Student: The target is a flavin reductase like domain-containing protein from Alphaproteobacteria, possibly just one domain of it: MTLTVNVGAAPQALEPVNSKDYVSAMSAHVSSVCVITTAIGGRRFGLTATAVSSVCASPPRLLICVNKSGFSHDRIIEAGHFCVNVLTEDQVSVAELFAGMKGSDVERFASGAWTNMPSGSPALTGAAAVFDCRTALISDQFTHSVIFGDVVAVNSQSGQDALLYGARRFRSLQKAPSELN

The starting design is a 70-residue minibinder: SSYEIEYREFYVEEEEDDEGEFYQVGAKLYQYDEDDDEYRIYATTPNELQWFENEEDAEEAAEQRIEEHR

The predicted pose of the binder on its target:
């Protein structure tokens, strides 16, 4: 054994960035706006979310990240199923309502027209797409739950621009360069 | 692992970003941790989509959440 075994310093541990800097940087991450919905006990629940991602197509799986602070978090977990409703530009008022800015859950569903998907989860008429999910896996991630859903039914429409969100503002896609001519 | 929240305490917090000051409703979440035989507390904020320009509206939203969780 040699006495010079460790003359170099170990790399310094990487510390998490502070939350304020993280949020500021995330403002550049423009996302499409969704409303996550479920139903249980004859009642409907939902919340506006942007933390939605495809996981894989075979099998068809997605995930959502749901803040534990909201009432709908518990209801989505308890129900074991949910819809992801991808909103269009014309559905800003629905997005605002389900973001918890106004009203009770009953008032939220009075805005817009709703049907049910096979799971029993509410589906927004006119949404760009609806993904009907059975909960597959839940991961506890501090302030949020990551909820994986196996997609059991879909409904989609073409020709509508998605509603976007970034830097605390709802946004629309810019015109394509060809449209500027 | 348990996903059950025993109860929530709601609070209003002032935040600031490049567009200015705003308010959000956060929650302290109480869960029983079986491994440590004690209650754990997390603090959360609403999703980035849930914010208010004035504190009074955030306080009203916090009280509304308390009533929903009674």

Where do they meet?

Tutor: Mainly along the target's loops, which present Lys68, Ser69, Gly100, Phe142 and Arg168, with Tyr165 and Arg169 on strands. The binder offers four strands, their loops and a helix. All structures and outcomes here are computed, so they are plausible but untested.

Student: What happens with the binder's tyrosine 42 to phenylalanine and glutamine 50 to phenylalanine?

Tutor: The variant ranks lower. On the third strand, Phe42 keeps the target's Phe142 and adds Thr143. On the fourth, Phe50 gives up a hydrogen bond to the target's Gly100 backbone but lies against Gly100 and Met101. Elsewhere, binder Trp51 loses its hydrogen bond to Tyr165, while binder His69 gains one to Ser69. These mixed changes don't single out a cause.

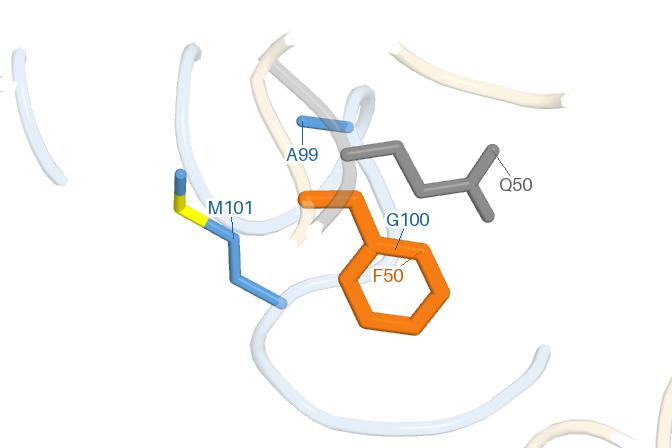
Glutamine 50 to phenylalanine near the target's Gly100 and Met101, with the old side chain gray, the new one orange and target residues blue. In every panel, a dashed line is a polar contact in that particular model; the text counts only contacts that most of the models share.

Student: And tyrosine 3 to threonine with alanine 27 to arginine?

Tutor: A large predicted loss, with no reliable placement of the binder. Tyr3, in a loop, rests on the target's Ile77 and Ile138, and second-strand Ala27 on Ser69. Threonine may be too small, or arginine too bulky.

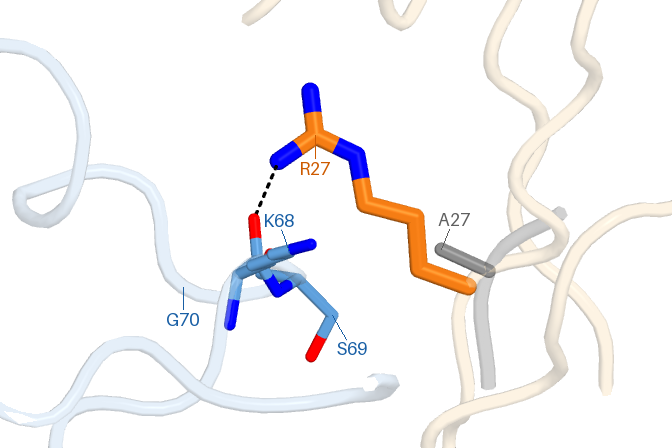
Alanine 27 to arginine near the target's Lys68, Ser69 and Gly70.

Student: Aspartate 17 to glutamate, arginine 40 to lysine and glutamine 64 to lysine?

Tutor: Computed binding goes down sharply, and the pose becomes uncertain. Loop residue Asp17 forms a salt bridge with the target's Arg168, while the other two only graze the target. Glutamate keeps the charge, so its length or Lys64's added charge might matter.

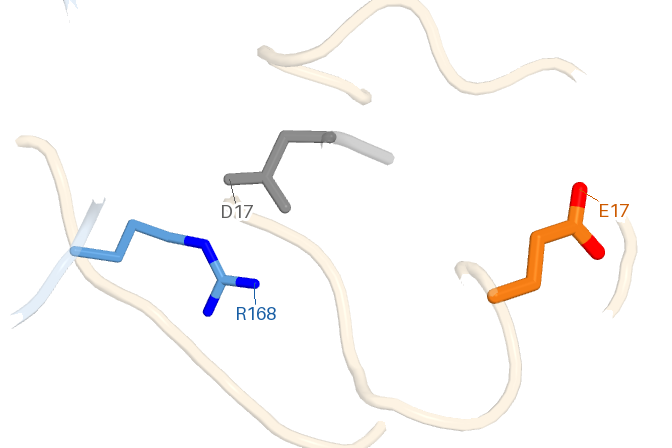
Aspartate 17 to glutamate by the target's Arg168, overlaid on the earlier pose.

Student: Arginine 8 to phenylalanine, phenylalanine 10 to asparagine and leucine 49 to arginine?

Tutor: The calculation strongly disfavors them and finds no convincing complex. First-strand Arg8 bonds to the target's Lys68 backbone and pairs with Asp74, which phenylalanine cannot do. Loop residue Leu49 sits against the target's Thr48 and Tyr165, where a charge may be unwelcome.

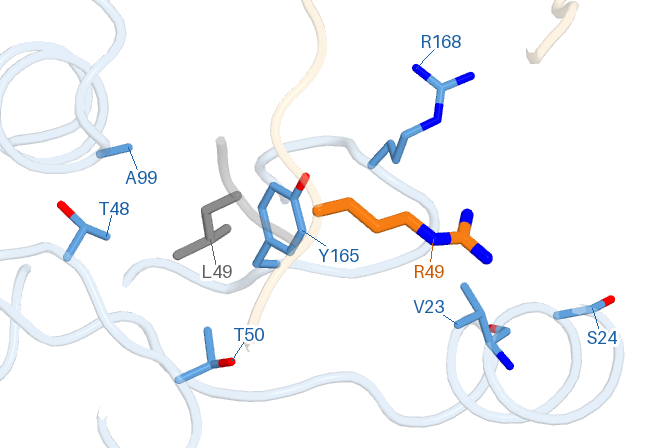
Leucine 49 to arginine near the target's Thr48 and Tyr165, overlaid on the earlier pose.

Student: What about glutamate 19 to leucine and phenylalanine 52 to methionine?

Tutor: Predicted affinity falls steeply, leaving no dependable pose. Phe52 only brushes the target's Gly100 and Met101, so the likelier cause is removing the salt bridge between loop residue Glu19 and the target's Arg169.

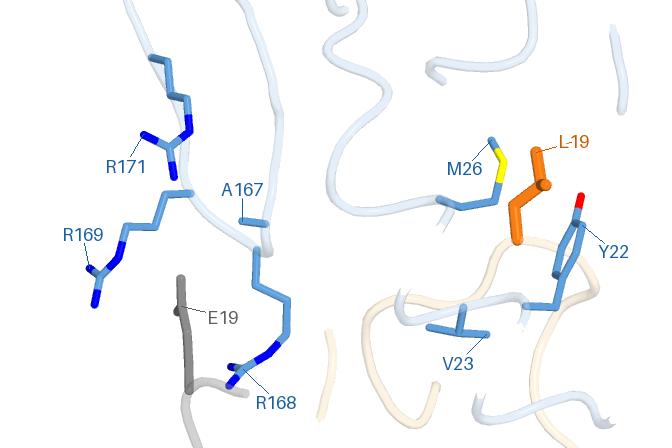
Glutamate 19 to leucine by the target's Arg169, overlaid on the earlier pose.

Student: Glutamate 19 to aspartate with phenylalanine 22 to glutamate?

Tutor: This ranks far lower, and the docking is unresolved. Aspartate may fall short of the target's Arg169, and glutamate removes the second-strand ring lying against Arg168. Extra negative charge apparently doesn't compensate.

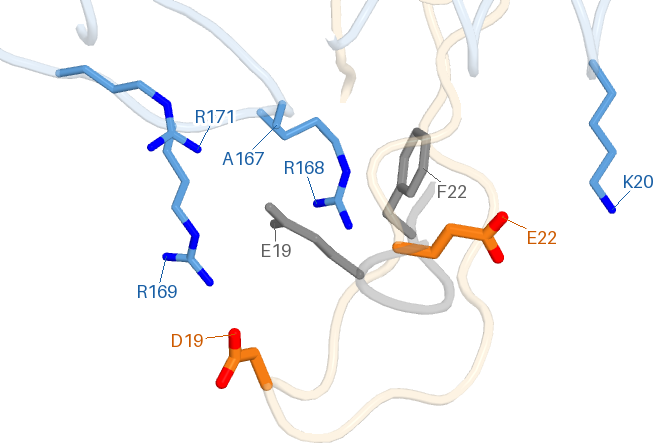
Glutamate 19 to aspartate and phenylalanine 22 to glutamate by the target's Arg168 and Arg169, overlaid on the earlier pose.

Student: Leucine 29 to glutamine, tyrosine 42 to glutamate and glutamine 50 to serine?

Tutor: Computed binding drops a long way, with no trustworthy pose. The original side chains cover the target's Lys68, Phe142 and Gly100, respectively. Smaller or more polar replacements probably cover them poorly.

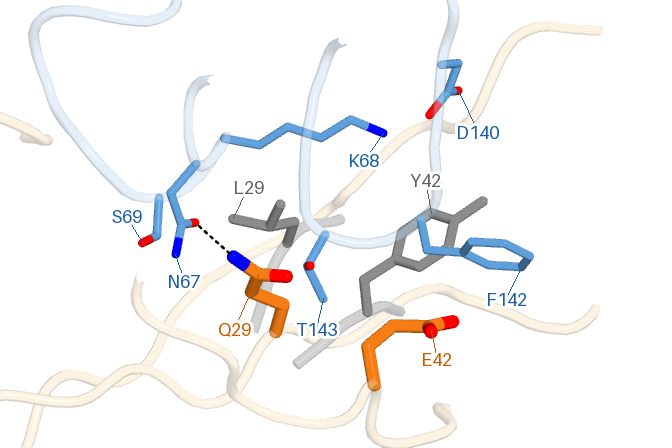
Tyrosine 42 to glutamate and leucine 29 to glutamine near the target's Lys68 and Phe142.

Student: Phenylalanine 22 to histidine and glutamate 48 to aspartate?

Tutor: The predicted loss is large, and the binder's position unclear. Loop residue Glu48 scarcely meets the target's Tyr165, so suspicion falls on histidine, a smaller, more polar partner for Arg168.

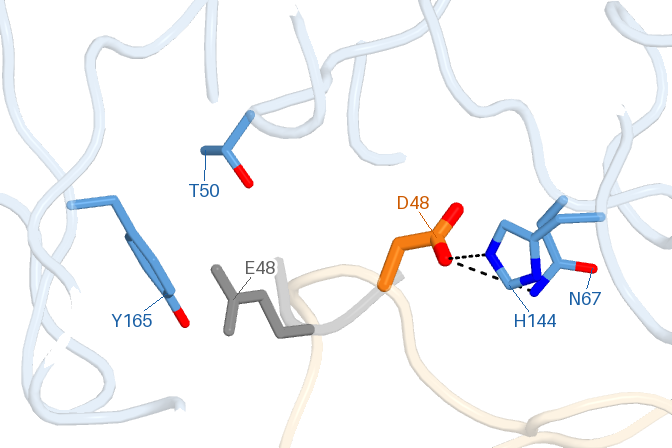
Glutamate 48 to aspartate near the target's His144 and Tyr165.

Student: Leucine 29 to phenylalanine with leucine 49 to glutamine?

Tutor: The pair is heavily disfavored by the calculation, and no clear pose emerges. A ring on the second strand may crowd the target's Lys68, or glutamine may be too polar for Thr48 and Tyr165.

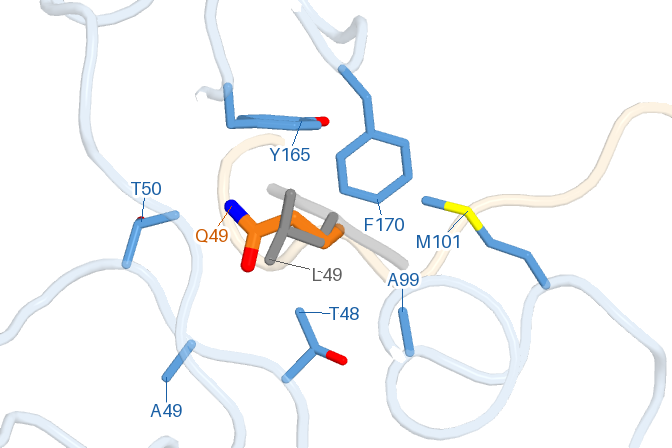
Leucine 49 to glutamine near the target's Thr48 and Tyr165.

Student: Phenylalanine 10 to leucine, glutamate 19 to arginine and arginine 40 to glutamate?

Tutor: The variant ranks much lower and lacks a credible pose. Positions 10 and 40 have only marginal contacts, but Arg19 would face the target's Arg169, plausibly turning attraction into repulsion.

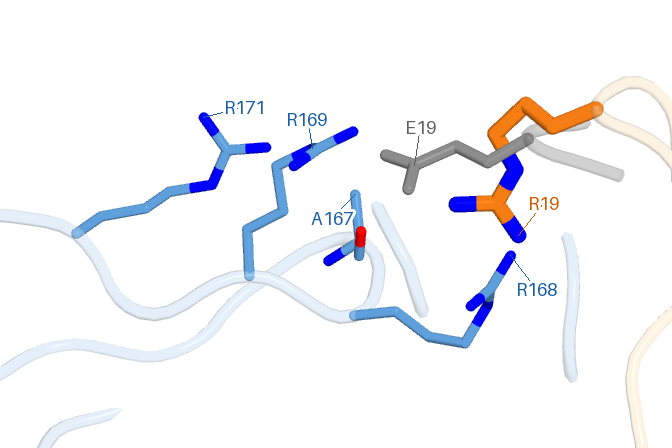
Glutamate 19 to arginine by the target's Arg169, overlaid on the earlier pose.

Student: Glutamate 16 to proline, glutamate 19 to glutamine and phenylalanine 22 to threonine?

Tutor: Predicted affinity falls markedly, and the complex is ill defined. Glutamine lacks the charge for the target's Arg169, threonine offers Arg168 little surface, and proline could distort the binder's first strand.

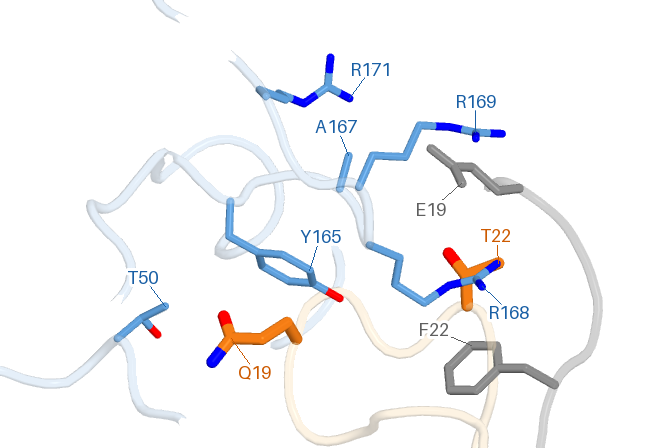
Glutamate 19 to glutamine and phenylalanine 22 to threonine by the target's Arg168 and Arg169, overlaid on the earlier pose.

Student: Phenylalanine 10, tryptophan 51 and arginine 65, each to tyrosine?

Tutor: That brings a large predicted loss, without a settled pose. Fourth-strand Trp51 hydrogen bonds to the target's Tyr165 and leans on Arg168, a geometry tyrosine may not reproduce. The other two merely skim the target's Ser69.

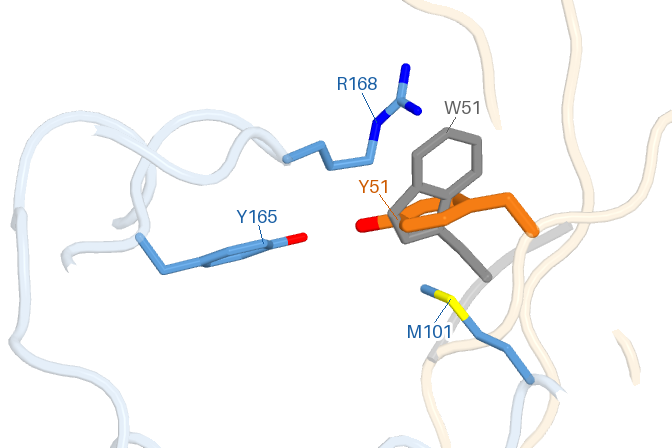
Tryptophan 51 to tyrosine near the target's Tyr165 and Arg168, overlaid on the earlier pose.

Student: Glutamate 19 to tryptophan, threonine 44 to isoleucine and proline 46 to asparagine?

Tutor: Computed binding goes far down, and the placement is doubtful. Tryptophan cannot form the salt bridge to the target's Arg169. The other substitutions may disturb the third strand beside the target's Thr143 and Asn67.

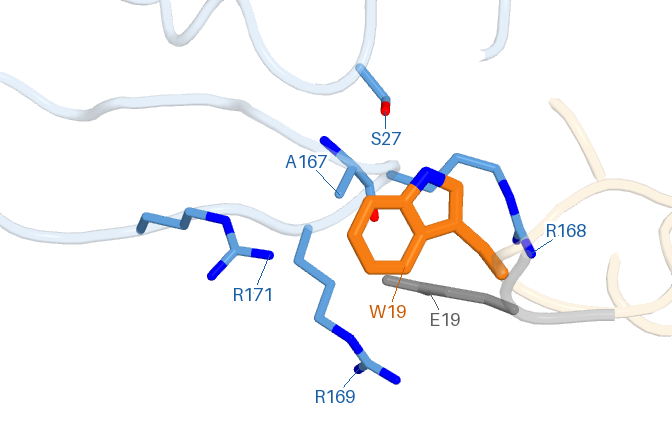
Glutamate 19 to tryptophan by the target's Arg169, overlaid on the earlier pose.

Student: Phenylalanine 22 to serine and leucine 49 to glutamate?

Tutor: They rank far lower, with no firm pose. Both remove nonpolar surface, against the target's Arg168 and Tyr165 respectively, and either could be responsible.

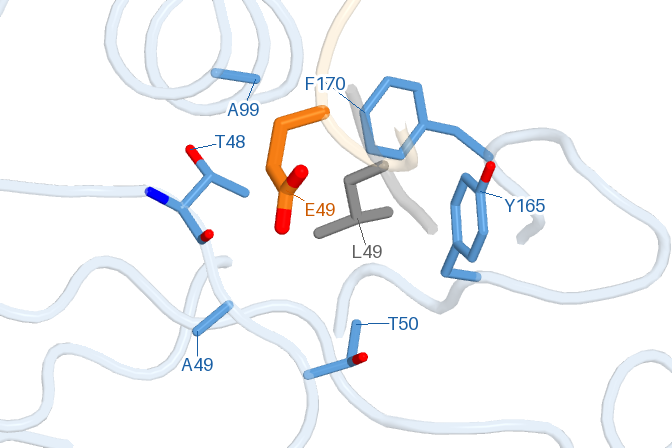
Leucine 49 to glutamate near the target's Thr48 and Tyr165.

Student: Isoleucine 5 to valine and glutamine 50 to leucine?

Tutor: A predicted gain, making this the running best. Loop residue Ile5 hardly reaches the target's Asp74, whereas Val5 rests on Lys68. Leu50 trades the hydrogen bond to the target's Gly100 for packing across Gly100 and Met101, which may suit a flexible nonpolar chain. Binder Gln31 also gains a hydrogen bond to the Phe142 backbone, while Trp51 loses its bond to Tyr165. Phe50 reaches the same residues in a lower-ranked variant, so contacts alone don't explain the gain.

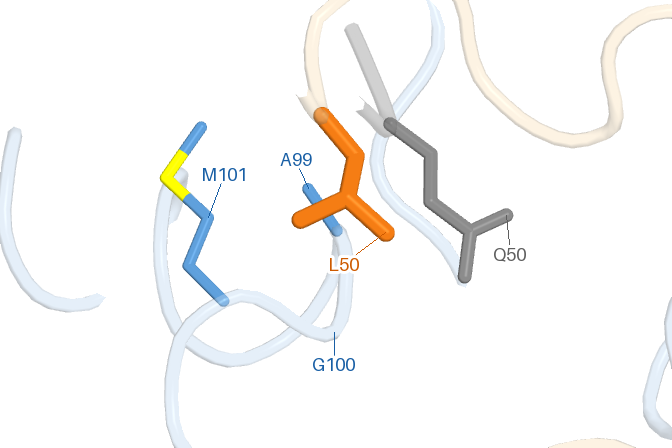
Glutamine 50 to leucine near the target's Gly100 and Met101.

Student: On that design, what about aspartate 36 to glutamate, tyrosine 42 to phenylalanine and histidine 69 to phenylalanine?

Tutor: Predicted affinity rises, and all three join the running best. Position 36 makes no lasting target contact, and Phe42 loosens its hold on the target's Phe142. In the binder's helix, Phe69 gives up histidine's hydrogen bond to the target's Ser69 but stays against Phe71, perhaps a better match of nonpolar rings. Binder Thr45 gains a hydrogen bond to Asn67 as Thr44 and Gln31 lose theirs to the target. No substitution can be credited alone.

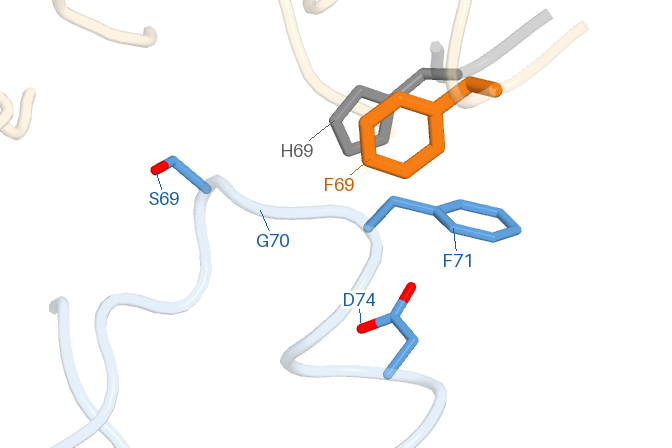
Histidine 69 to phenylalanine near the target's Ser69 and Phe71.

Student: Arginine 40 to lysine and glutamate 68 to aspartate?

Tutor: The ranking is essentially unchanged, so the running best stays. Neither residue at 40 holds the target. In the helix, Asp68 keeps contact with the target's Phe71 but loses the salt bridge to Arg108, suggesting that bridge is dispensable.

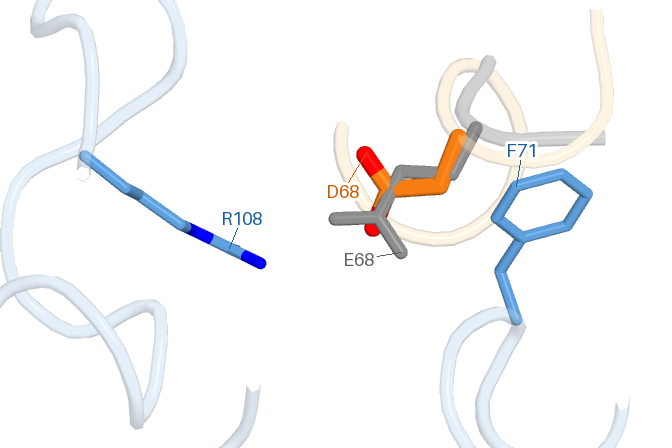
Glutamate 68 to aspartate near the target's Phe71 and Arg108.

Student: Phenylalanine 22 to tyrosine, isoleucine 66 to arginine and glutamate 68 to aspartate?

Tutor: Computed binding stays about level, and none is carried forward. Tyr22 still lies against the target's Arg168, consistent with a six-membered ring suiting that spot. Helix position 66 stays clear of the target, and Asp68 again drops the bridge to Arg108.

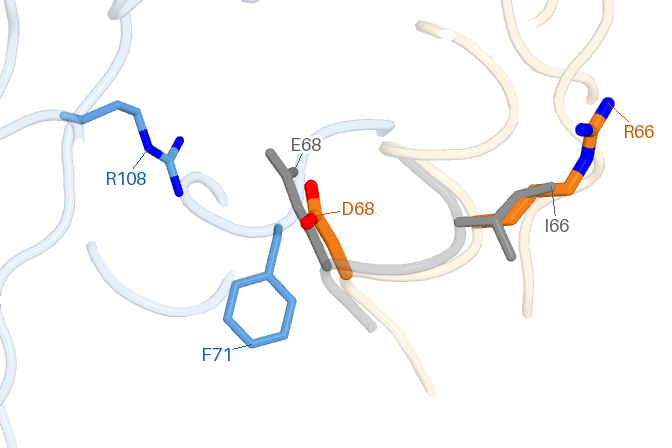
Glutamate 68 to aspartate and isoleucine 66 to arginine, with the target's Phe71 and Arg108.

Student: Which design is best overall?

Tutor: The one carrying Val5, Glu36, Phe42, Leu50 and Phe69, which ranks far above the start with a confidently predicted interface: SSYEVEYREFYVEEEEDDEGEFYQVGAKLYQYDEDEDEYRIFATTPNELLWFENEEDAEEAAEQRIEEFR

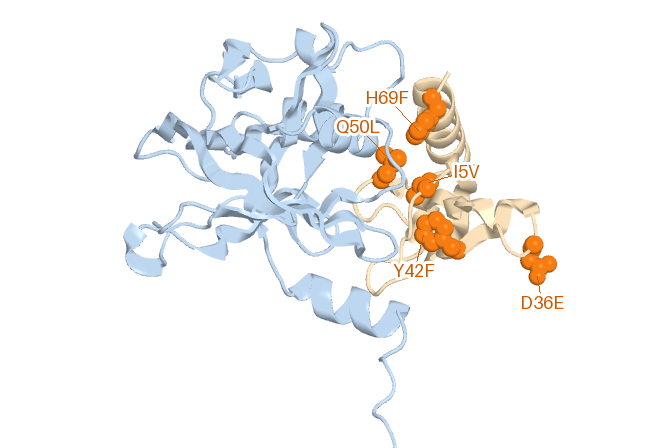
The final complex, with the target pale blue, the binder pale orange and side chains that differ from the start as orange spheres.

Student: So what does this target want?

Tutor: The predictions favor binder Asp17 and Glu19 facing the target's Arg168 and Arg169, and Arg8 facing Asp74. They favor phenylalanine or tyrosine at 22 against Arg168, and Trp51 beside it, again hydrogen bonded to Tyr165 in the final design. Nonpolar binder residues cover the rest: Leu49 on Thr48 and Tyr165, Leu50 on Gly100 and Met101, Val5 on Lys68, and Phe69 on Phe71.

They disfavor variants that replace Glu19, put polar or charged residues at 49, or shrink the ring at 22. Because substitutions always come in groups, each of these preferences is an inference.